Shaping a nanobody against a SnoaL-like protein

A histidine projects from a helix of the target, a SnoaL-like domain-containing protein from Alphaproteobacteria, beside an exposed strand edge where the nanobody's CDR3 loop lies. All structures and outcomes here are computed, with each change judged from a predicted interface rather than an experiment.

Target: MAVPTEDEIRHFLHEQIELWNAGKREEQTALYRRFAAKELVIEYVGQPVGDGWRTFEHMWDTFGGKVRVEVDLMLVNGSEGACHHRNLRLASGVVNPSIETYRFEEGRLFIRYFYVPTPVQ

Starting nanobody: QVQLVESGGGLVQAGGSLTLSCVASGRTSGIYTMGWFRQAPGKEREFVAAISWSGGLTNYADSVKGRFTISRDDAKNTVYLQMNSLKPEETAVYYCAAKVALRSGNIEIFEYYWGQGTQVTVSS

In silico complex, binder last:
């Protein structure tokens, strides 16, 4: 896929949240593969960066259907985007904020996730 | 500004059914998501169900999956919550909520509007 336009990036940012919240794992995976066919990188800032697709699958395995994402702010500028989300754990009602940045290249997607990790014990 | 008016609350026996409605009025063109939250006495307000306005995708709290169904009528700017197999612990004030997208240039800001709530009481 060529470098996405701003409108394609807005579509991705909206659609990925809607699919996540609806539990549409296969559809969200297909969306990600369209934009990240060559490479997916997902960094939790402050933690080591592993394989992006393994991180993607782990997020679904662990949190799919258990966390609702509420978008508060979305910004798209050129081939980059940024979002502020509130992440609601459905069982407990706990809400955790996150800021996410997205950088799109041809077939490559780089995500940085600013989220306070669980304390090390 | 968006105004939300809930209706359909009331008293129902455990195992029974009830349908809530929420009508949106005012500047409804930017509605992104509508949904329901509930608040039992002494508890925090909790998410129940939501429906995306453009795609019709739905999302439910684990505790209500399979028993509650959210739907919409675009012509009436109305969202419904069908509640089946009600349990006493679902006694709460149910609030309609709307998330409205406001776009200015490269930025979208999302604001939440709330109804006044409707009481649902499930007797054992």
């Amino acid at each position: 896929m060529a470098v996405p336009t701003e409108d394609e990036i807005r579509h991705f940012l909206h659609e990925q949240i809607e699919l996540w919240n609806a539990g549409k794992r296969e559809e969200q995976t297909a969306l990600y593969r369209r934009f990240a066919a060559k490479e997916l990188v997902i960094e939790y800032v402050g933690q080591p960066v592993g394989d992006g697709w393994r991180t993607f699958e782990h997020m679904w395995d662990t949190f799919g259907g258990k966390v609702r994402v509420e978008v508060d702010l979305m910004l798209v500028n050129g081939s980059e985007g940024a979002c502020h989300h509130r992440n609601l754990r459905l069982a407990s009602g706990v809400v955790n904020p996150s800021i996410e940045t997205y950088r799109f290249e041809e077939g490559r997607l780089f995500i940085r996730y600013f989220y306070v990790p669980t304390p090390v014990q | 500004q968006v105004q939300l008016v809930e209706s359909g609350g009331g008293l129902v026996q455990a195992g029974g059914s009830l349908t809530l409605s929420c009508v949106a009025s005012g500047r409804t063109s930017g509605i992104y998501t509508m949904g329901w939250f509930r608040q039992a006495p002494g508890k925090e307000r909790e998410f129940v169900a939501a429906i995306s306005w453009s795609g019709g995708l739905t999302n439910y709290a684990d505790s209500v999956k399979g028993r509650f169904t959210i739907s919409r009528d675009d012509a009436k700017n109305t969202v419904y919550l069908q509640m089946n197999s009600l349990k006493p612990e679902e006694t709460a004030v149910y609030y309609c909520a709307a998330k409205v997208a406001l776009r200015s240039g490269n930025i979208e800001i999302f604001e939440y509007y709330w109804g006044q709530g409707t009481q649902v009481t499930v007797s054992s």

Numbering is sequential along each chain, not an antibody scheme. Swapped residues belong to the binder, and the residues they contact belong to the target. Each variant is built on, and compared with, the best design so far, the incumbent.

1. Q: What do Y32E, E108Q and F110K do? Tyr32 in CDR1 and Glu108 in CDR3 hydrogen-bond to His14, while Phe110 rests against His14, Val71, Asp72 and Leu73. A: The variant underperforms badly in silico, with no reliable pose. Burying lysine's charge where a ring sat is probably costly, but all three swaps disturb the surroundings of His14.

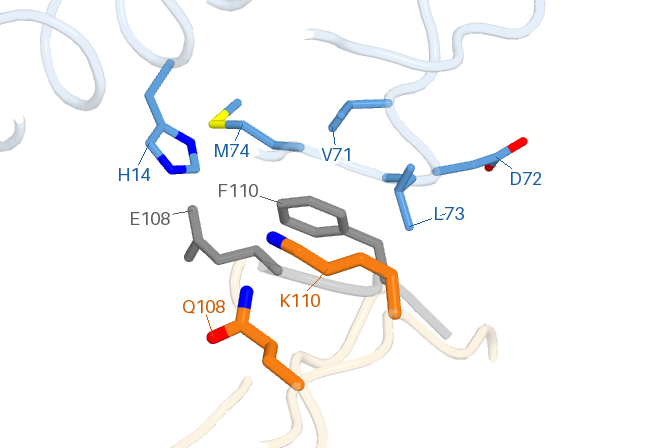
F110K and E108Q on the incumbent's pose near target His14 and Val71 to Met74, with old side chains gray, new ones orange and target residues blue. In every panel, a dashed line is a polar contact in that particular model; the text goes by what most predictions agree on, which may be fewer bonds.

2. Q: How about S54N with N106F? Ser54 in CDR2 grazes Glu18, and Asn106 in CDR3 pairs its backbone with Val76. A: Predicted binding is reduced. Phe106 keeps the pairing and leans on Leu75, while Asn54 only brushes Glu15 and Glu18. These contacts do not explain the loss.

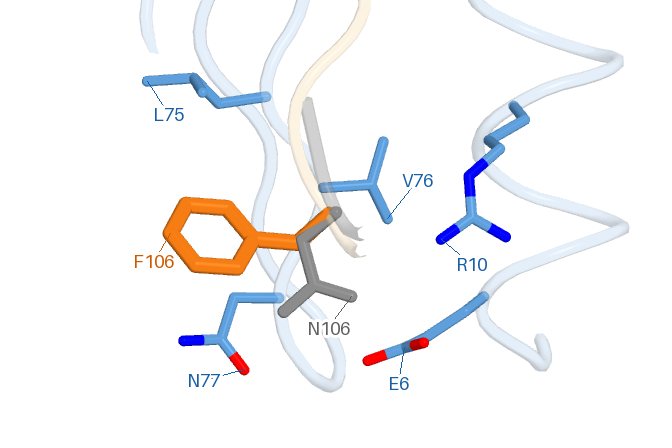
N106F beside target Leu75, Val76 and Asn77.

3. Q: What follows from G55S and A101V? Neither Gly55 in CDR2 nor Ala101 in CDR3 touches the target steadily. A: The modelled interface improves, making this variant the incumbent. Ser55 hydrogen-bonds to Glu18, and the binder's Ser52 now does too. Hydroxyls suit a carboxylate and are the likely reason, though Val101, still without contacts, could help shape its loop.

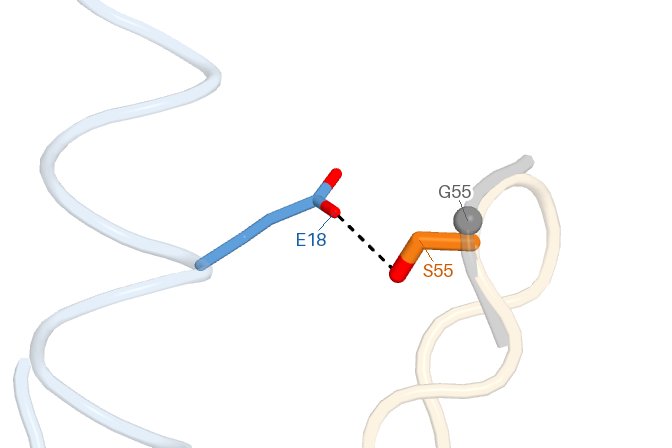
G55S beside target Glu18.

4. Q: Suppose Y32Q accompanies E108F? Both old residues hydrogen-bond to His14, and Glu108 also lies against Arg10 and pairs its backbone with Met74. A: The swaps are predicted to impair binding severely, leaving no trustworthy pose. Phenylalanine can neither hydrogen-bond through its side chain nor complement arginine's charge, although Gln32 may share the blame.

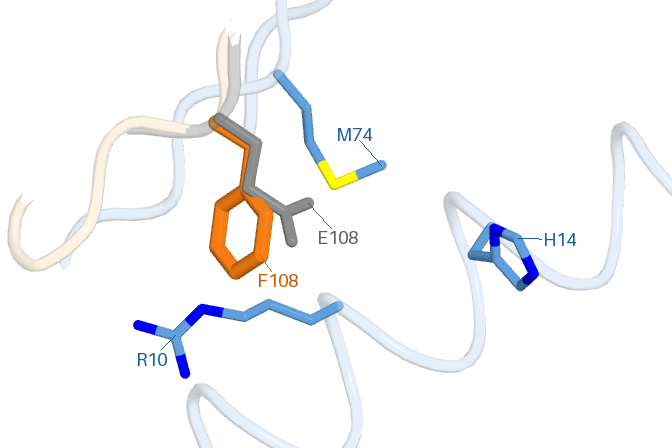
E108F with target Arg10, His14 and Met74.

5. Q: What comes of G30N and N59S? Gly30 in CDR1 has no lasting contact, while Asn59 in CDR2 hydrogen-bonds to Arg68 and the backbone of Asn21. A: The variant outperforms in silico and becomes the incumbent. Ser59 keeps the Arg68 bond but loses the other, Asn30 stays clear of the target, and the binder's Tyr112 lets go of Glu70. The contacts offer no evident reason for the gain.

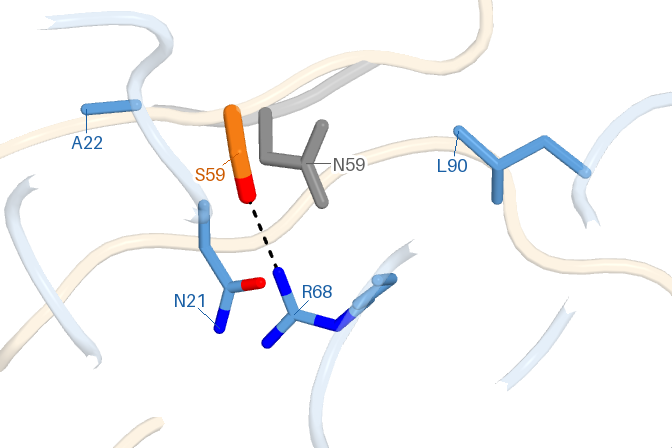
N59S with target Asn21, Ala22, Arg68 and Leu90.

6. Q: Where do L57Q, S59A and Y112K lead? Leu57 in CDR2 touches Glu18 and Ala22, Ser59 bonds to Arg68, and Tyr112 in CDR3 hydrogen-bonds to Val71, Asp72 and Arg86. A: Predicted binding is essentially unchanged, so the incumbent stays. Ala59 gives up the Arg68 bond, Gln57 bonds to Lys24, and the binder's Lys112 and Lys99 form new salt bridges with Glu70 and Asp72, respectively. Gains may offset losses.

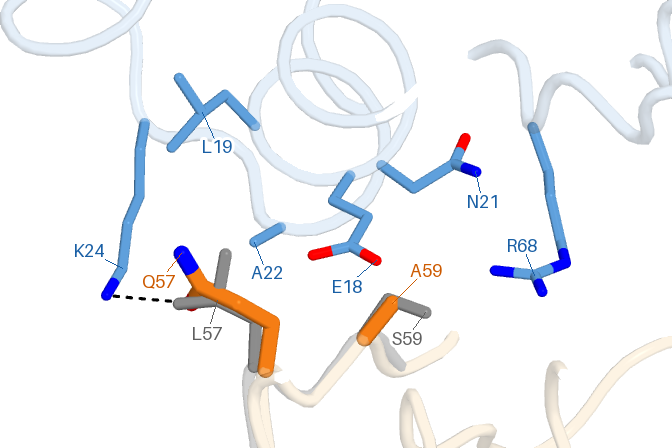
L57Q and S59A near target Glu18, Asn21, Ala22, Lys24 and Arg68.

7. Q: How do A50P, R103K and I107V fare? Ala50 in CDR2 just reaches Arg68. In CDR3, Arg103 lies against Arg10 despite their like charges, and Ile107 covers Leu73 and Leu75. A: The modelled interface deteriorates sharply. Pro50 presses on Arg68, Lys103 leaves Arg10, and Val107 loses Leu73. Proline may distort its strand, or the lost packing may matter.

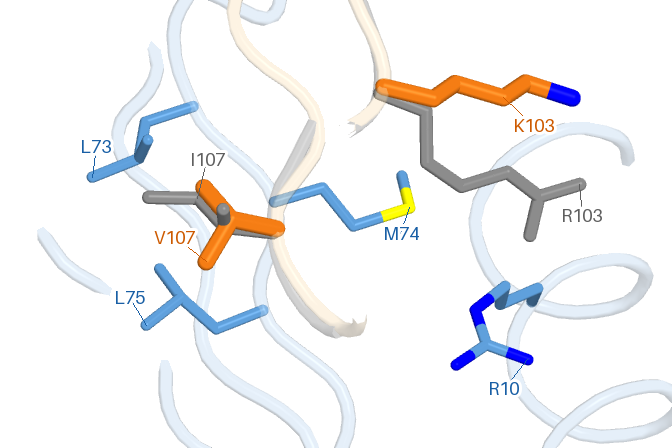
I107V and R103K with target Arg10, Leu73, Met74 and Leu75.

8. Q: What about N106R with F110M? Asn106 bonds to the Val76 backbone through both main chain and side chain, and Phe110 spans helix and strand. A: The pair is predicted to diminish binding. Arg106 gains a salt bridge with Glu6 and a bond to Asn77 but loses the side-chain bond to Val76, while Met110 no longer reaches His14 or Leu73. The added contacts apparently cannot make up for these losses.

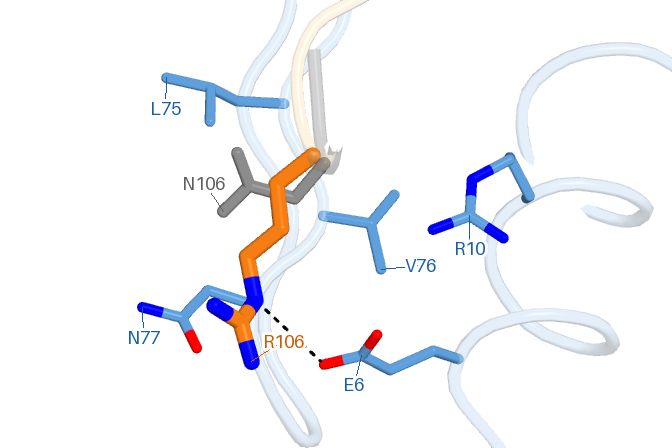
N106R among target Glu6, Val76 and Asn77.

9. Q: What happens with A50I, R103I and N106T? The old residues skim Arg68, lie against Arg10 and bond to Val76, respectively. A: This variant underperforms by a wide margin in silico. Ile50 contacts Arg68, Ile103 loses Arg10, and Thr106 keeps only the backbone pairing. As in variant 7, position 50 grows and Arg103 is gone, so crowding or lost arginine stacking is plausible.

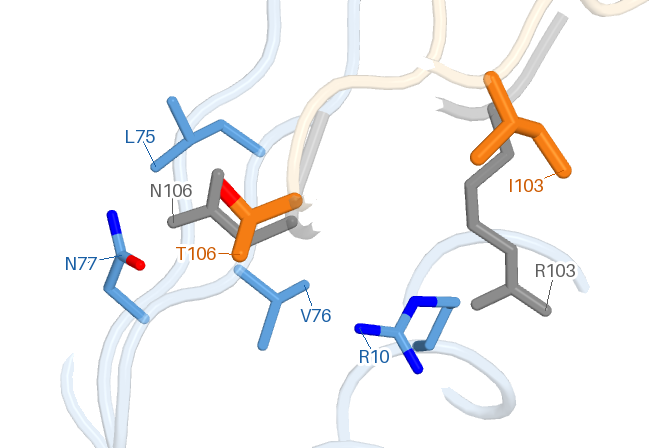
N106T and R103I near target Arg10 and Val76.

10. Q: What is the effect of S59N and N106Y? Ser59 touches Asn21 and Arg68, and Asn106 holds the Val76 backbone. A: Predicted binding is reduced. Asn59 regains its bond to Asn21, Tyr106 lacks the side-chain bond to Val76, and the binder's Tyr112 shifts toward Glu70. Asparagine may suit position 106 because its short amide can reach the strand's backbone.

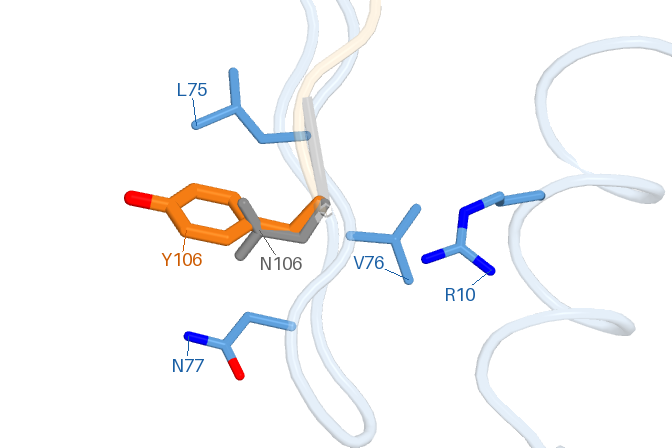
N106Y beside target Leu75, Val76 and Asn77.

11. Q: And if S59N comes with I107V? Ser59 bonds to Arg68, and Ile107 sits on Leu73 and Leu75. A: The modelled interface holds about level, and the incumbent remains. Asn59 again bonds to Asn21, and Val107 retains only Leu75. Both swaps seem tolerable, which points toward Tyr106 in variant 10 and toward Pro50 or Lys103 in variant 7.

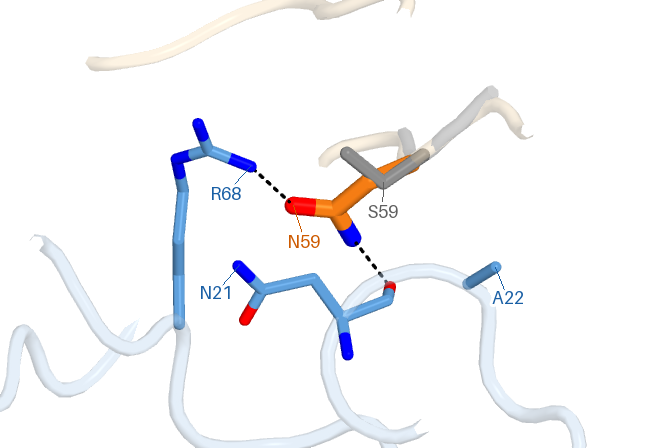
S59N with target Asn21, Ala22 and Arg68.

12. Q: What results from Y32L, S52Q and Y112E? Tyr32 bonds to His14, Ser52 to Glu18, and Tyr112 to Val71, Asp72 and Arg86. A: Predicted binding hardly moves, and the swaps are not kept. Leu32 only grazes His14, Gln52 rests on Glu18, and the serine bonds to Glu18 vanish. Glu112 forms a salt bridge with Arg86, perhaps compensating, though it sits near acidic Glu70 and Asp72. Tyr32 appears replaceable, casting suspicion on the Glu108 swap in variant 4.

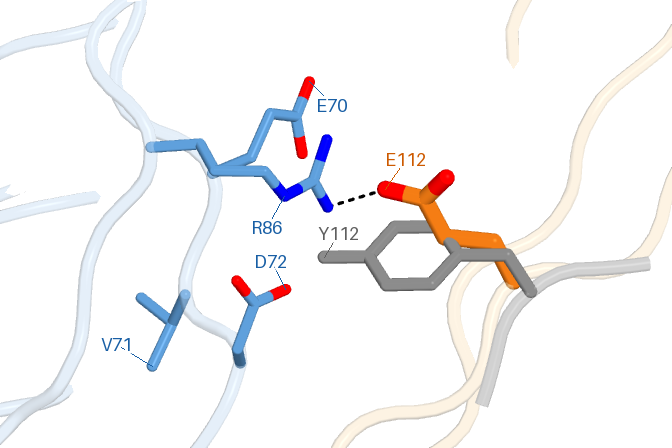
Y112E among target Glu70, Val71, Asp72 and Arg86.

13. Q: How does S52R behave alongside S59N? Ser52 hydrogen-bonds to Glu18, and Ser59 to Arg68. A: The combination is predicted to impair binding drastically, and no dependable pose emerges. Since Asn59 is tolerated in variant 11, Arg52 is the likelier cause. Its charge complements Glu18, but its bulk may not fit against the helix.

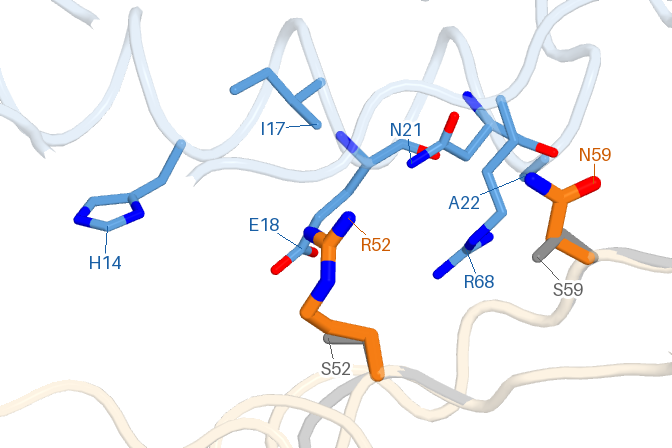
S59N and S52R on the incumbent's pose near target His14, Glu18, Asn21 and Arg68.

14. Q: What do S55G and F110I bring? Ser55 bonds to Glu18, and Phe110 nestles between His14 and the strand. A: The modelled interface deteriorates so far that no pose is credible. The starting design docks with Gly55, so Ile110 is the main suspect. A branched side chain probably cannot fill the space of a flat ring.

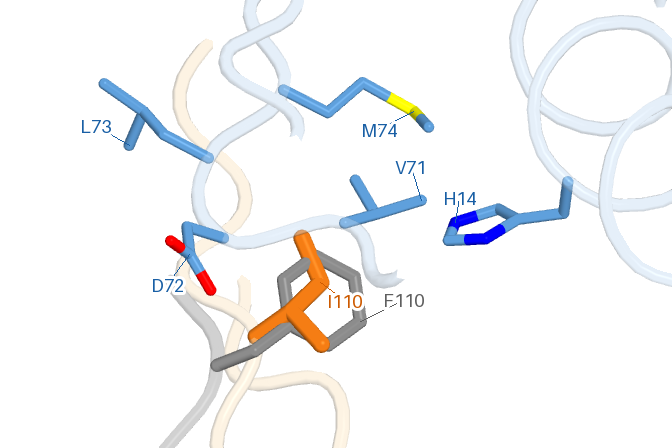
F110I with target His14 and Val71 to Met74.

15. Q: What about L57I, S104R and Y112N? Leu57 touches Glu18 and Ala22, Ser104 in CDR3 has no steady partner, and Tyr112 bonds to Val71, Asp72 and Arg86. A: The swaps are predicted to boost binding and are carried forward. Ile57 lightly brushes Glu18, Leu19, Ala22 and Lys24, Arg104 makes no stable contact, and Asn112 merely skims Asp72 and Arg86. The binder's Lys99 now lies against Val71, perhaps given room by the smaller Asn112, but the contacts leave the gain largely unexplained.

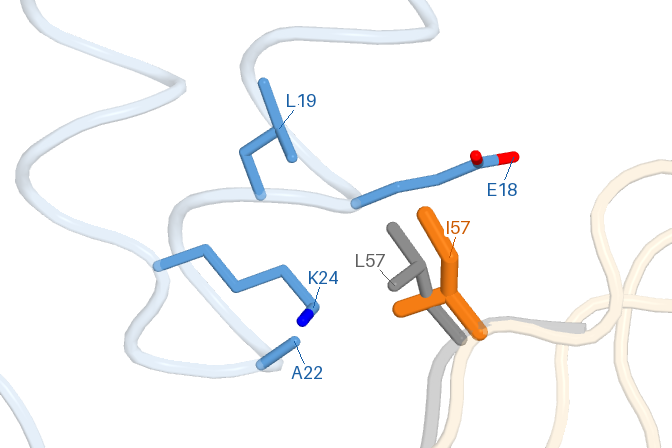
L57I with target Glu18, Leu19, Ala22 and Lys24.

Variant 15 is the best overall and far outperforms the start in silico, with a confidently predicted interface. It carries G30N, G55S, L57I, N59S, A101V, S104R and Y112N.

Final nanobody: QVQLVESGGGLVQAGGSLTLSCVASGRTSNIYTMGWFRQAPGKEREFVAAISWSSGITSYADSVKGRFTISRDDAKNTVYLQMNSLKPEETAVYYCAAKVVLRRGNIEIFENYWGQGTQVTVSS

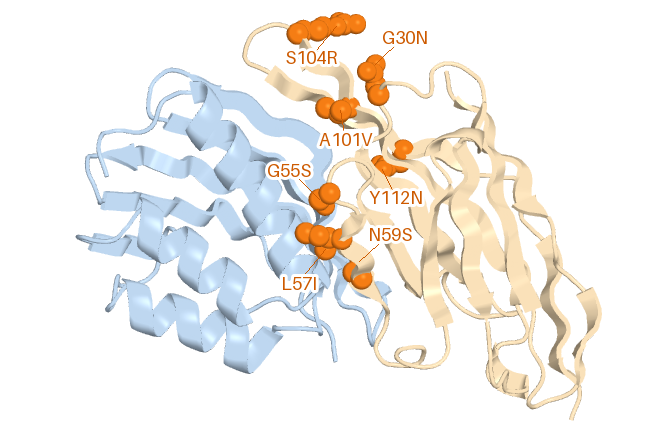
The final complex, target pale blue and binder pale orange, with side chains that differ from the start as orange spheres.

What does this target want? With the caution that no swap is tested alone, the predictions favor a CDR3 whose backbone pairs with the target's Asp72, Met74 and Val76. Along that loop they favor the ring of Phe110 between His14 and Leu73, the carboxylate of Glu108 beside His14 and Arg10, and the short amide of Asn106 at Val76. Every variant replacing one of these three fares worse in silico.

Around this core, the favored design places small hydroxyls at binder positions 52 and 55 against Glu18. It also keeps Lys99 paired with Glu70 and framework Phe47 on Arg68 and Leu90, though neither is varied. Binder positions 32, 57, 59, 107 and 112 accept some change. The predictions argue against arginine at 52 and against enlarging Ala50 while replacing Arg103, and they give no reason to trade core contacts for extra ones at the rim.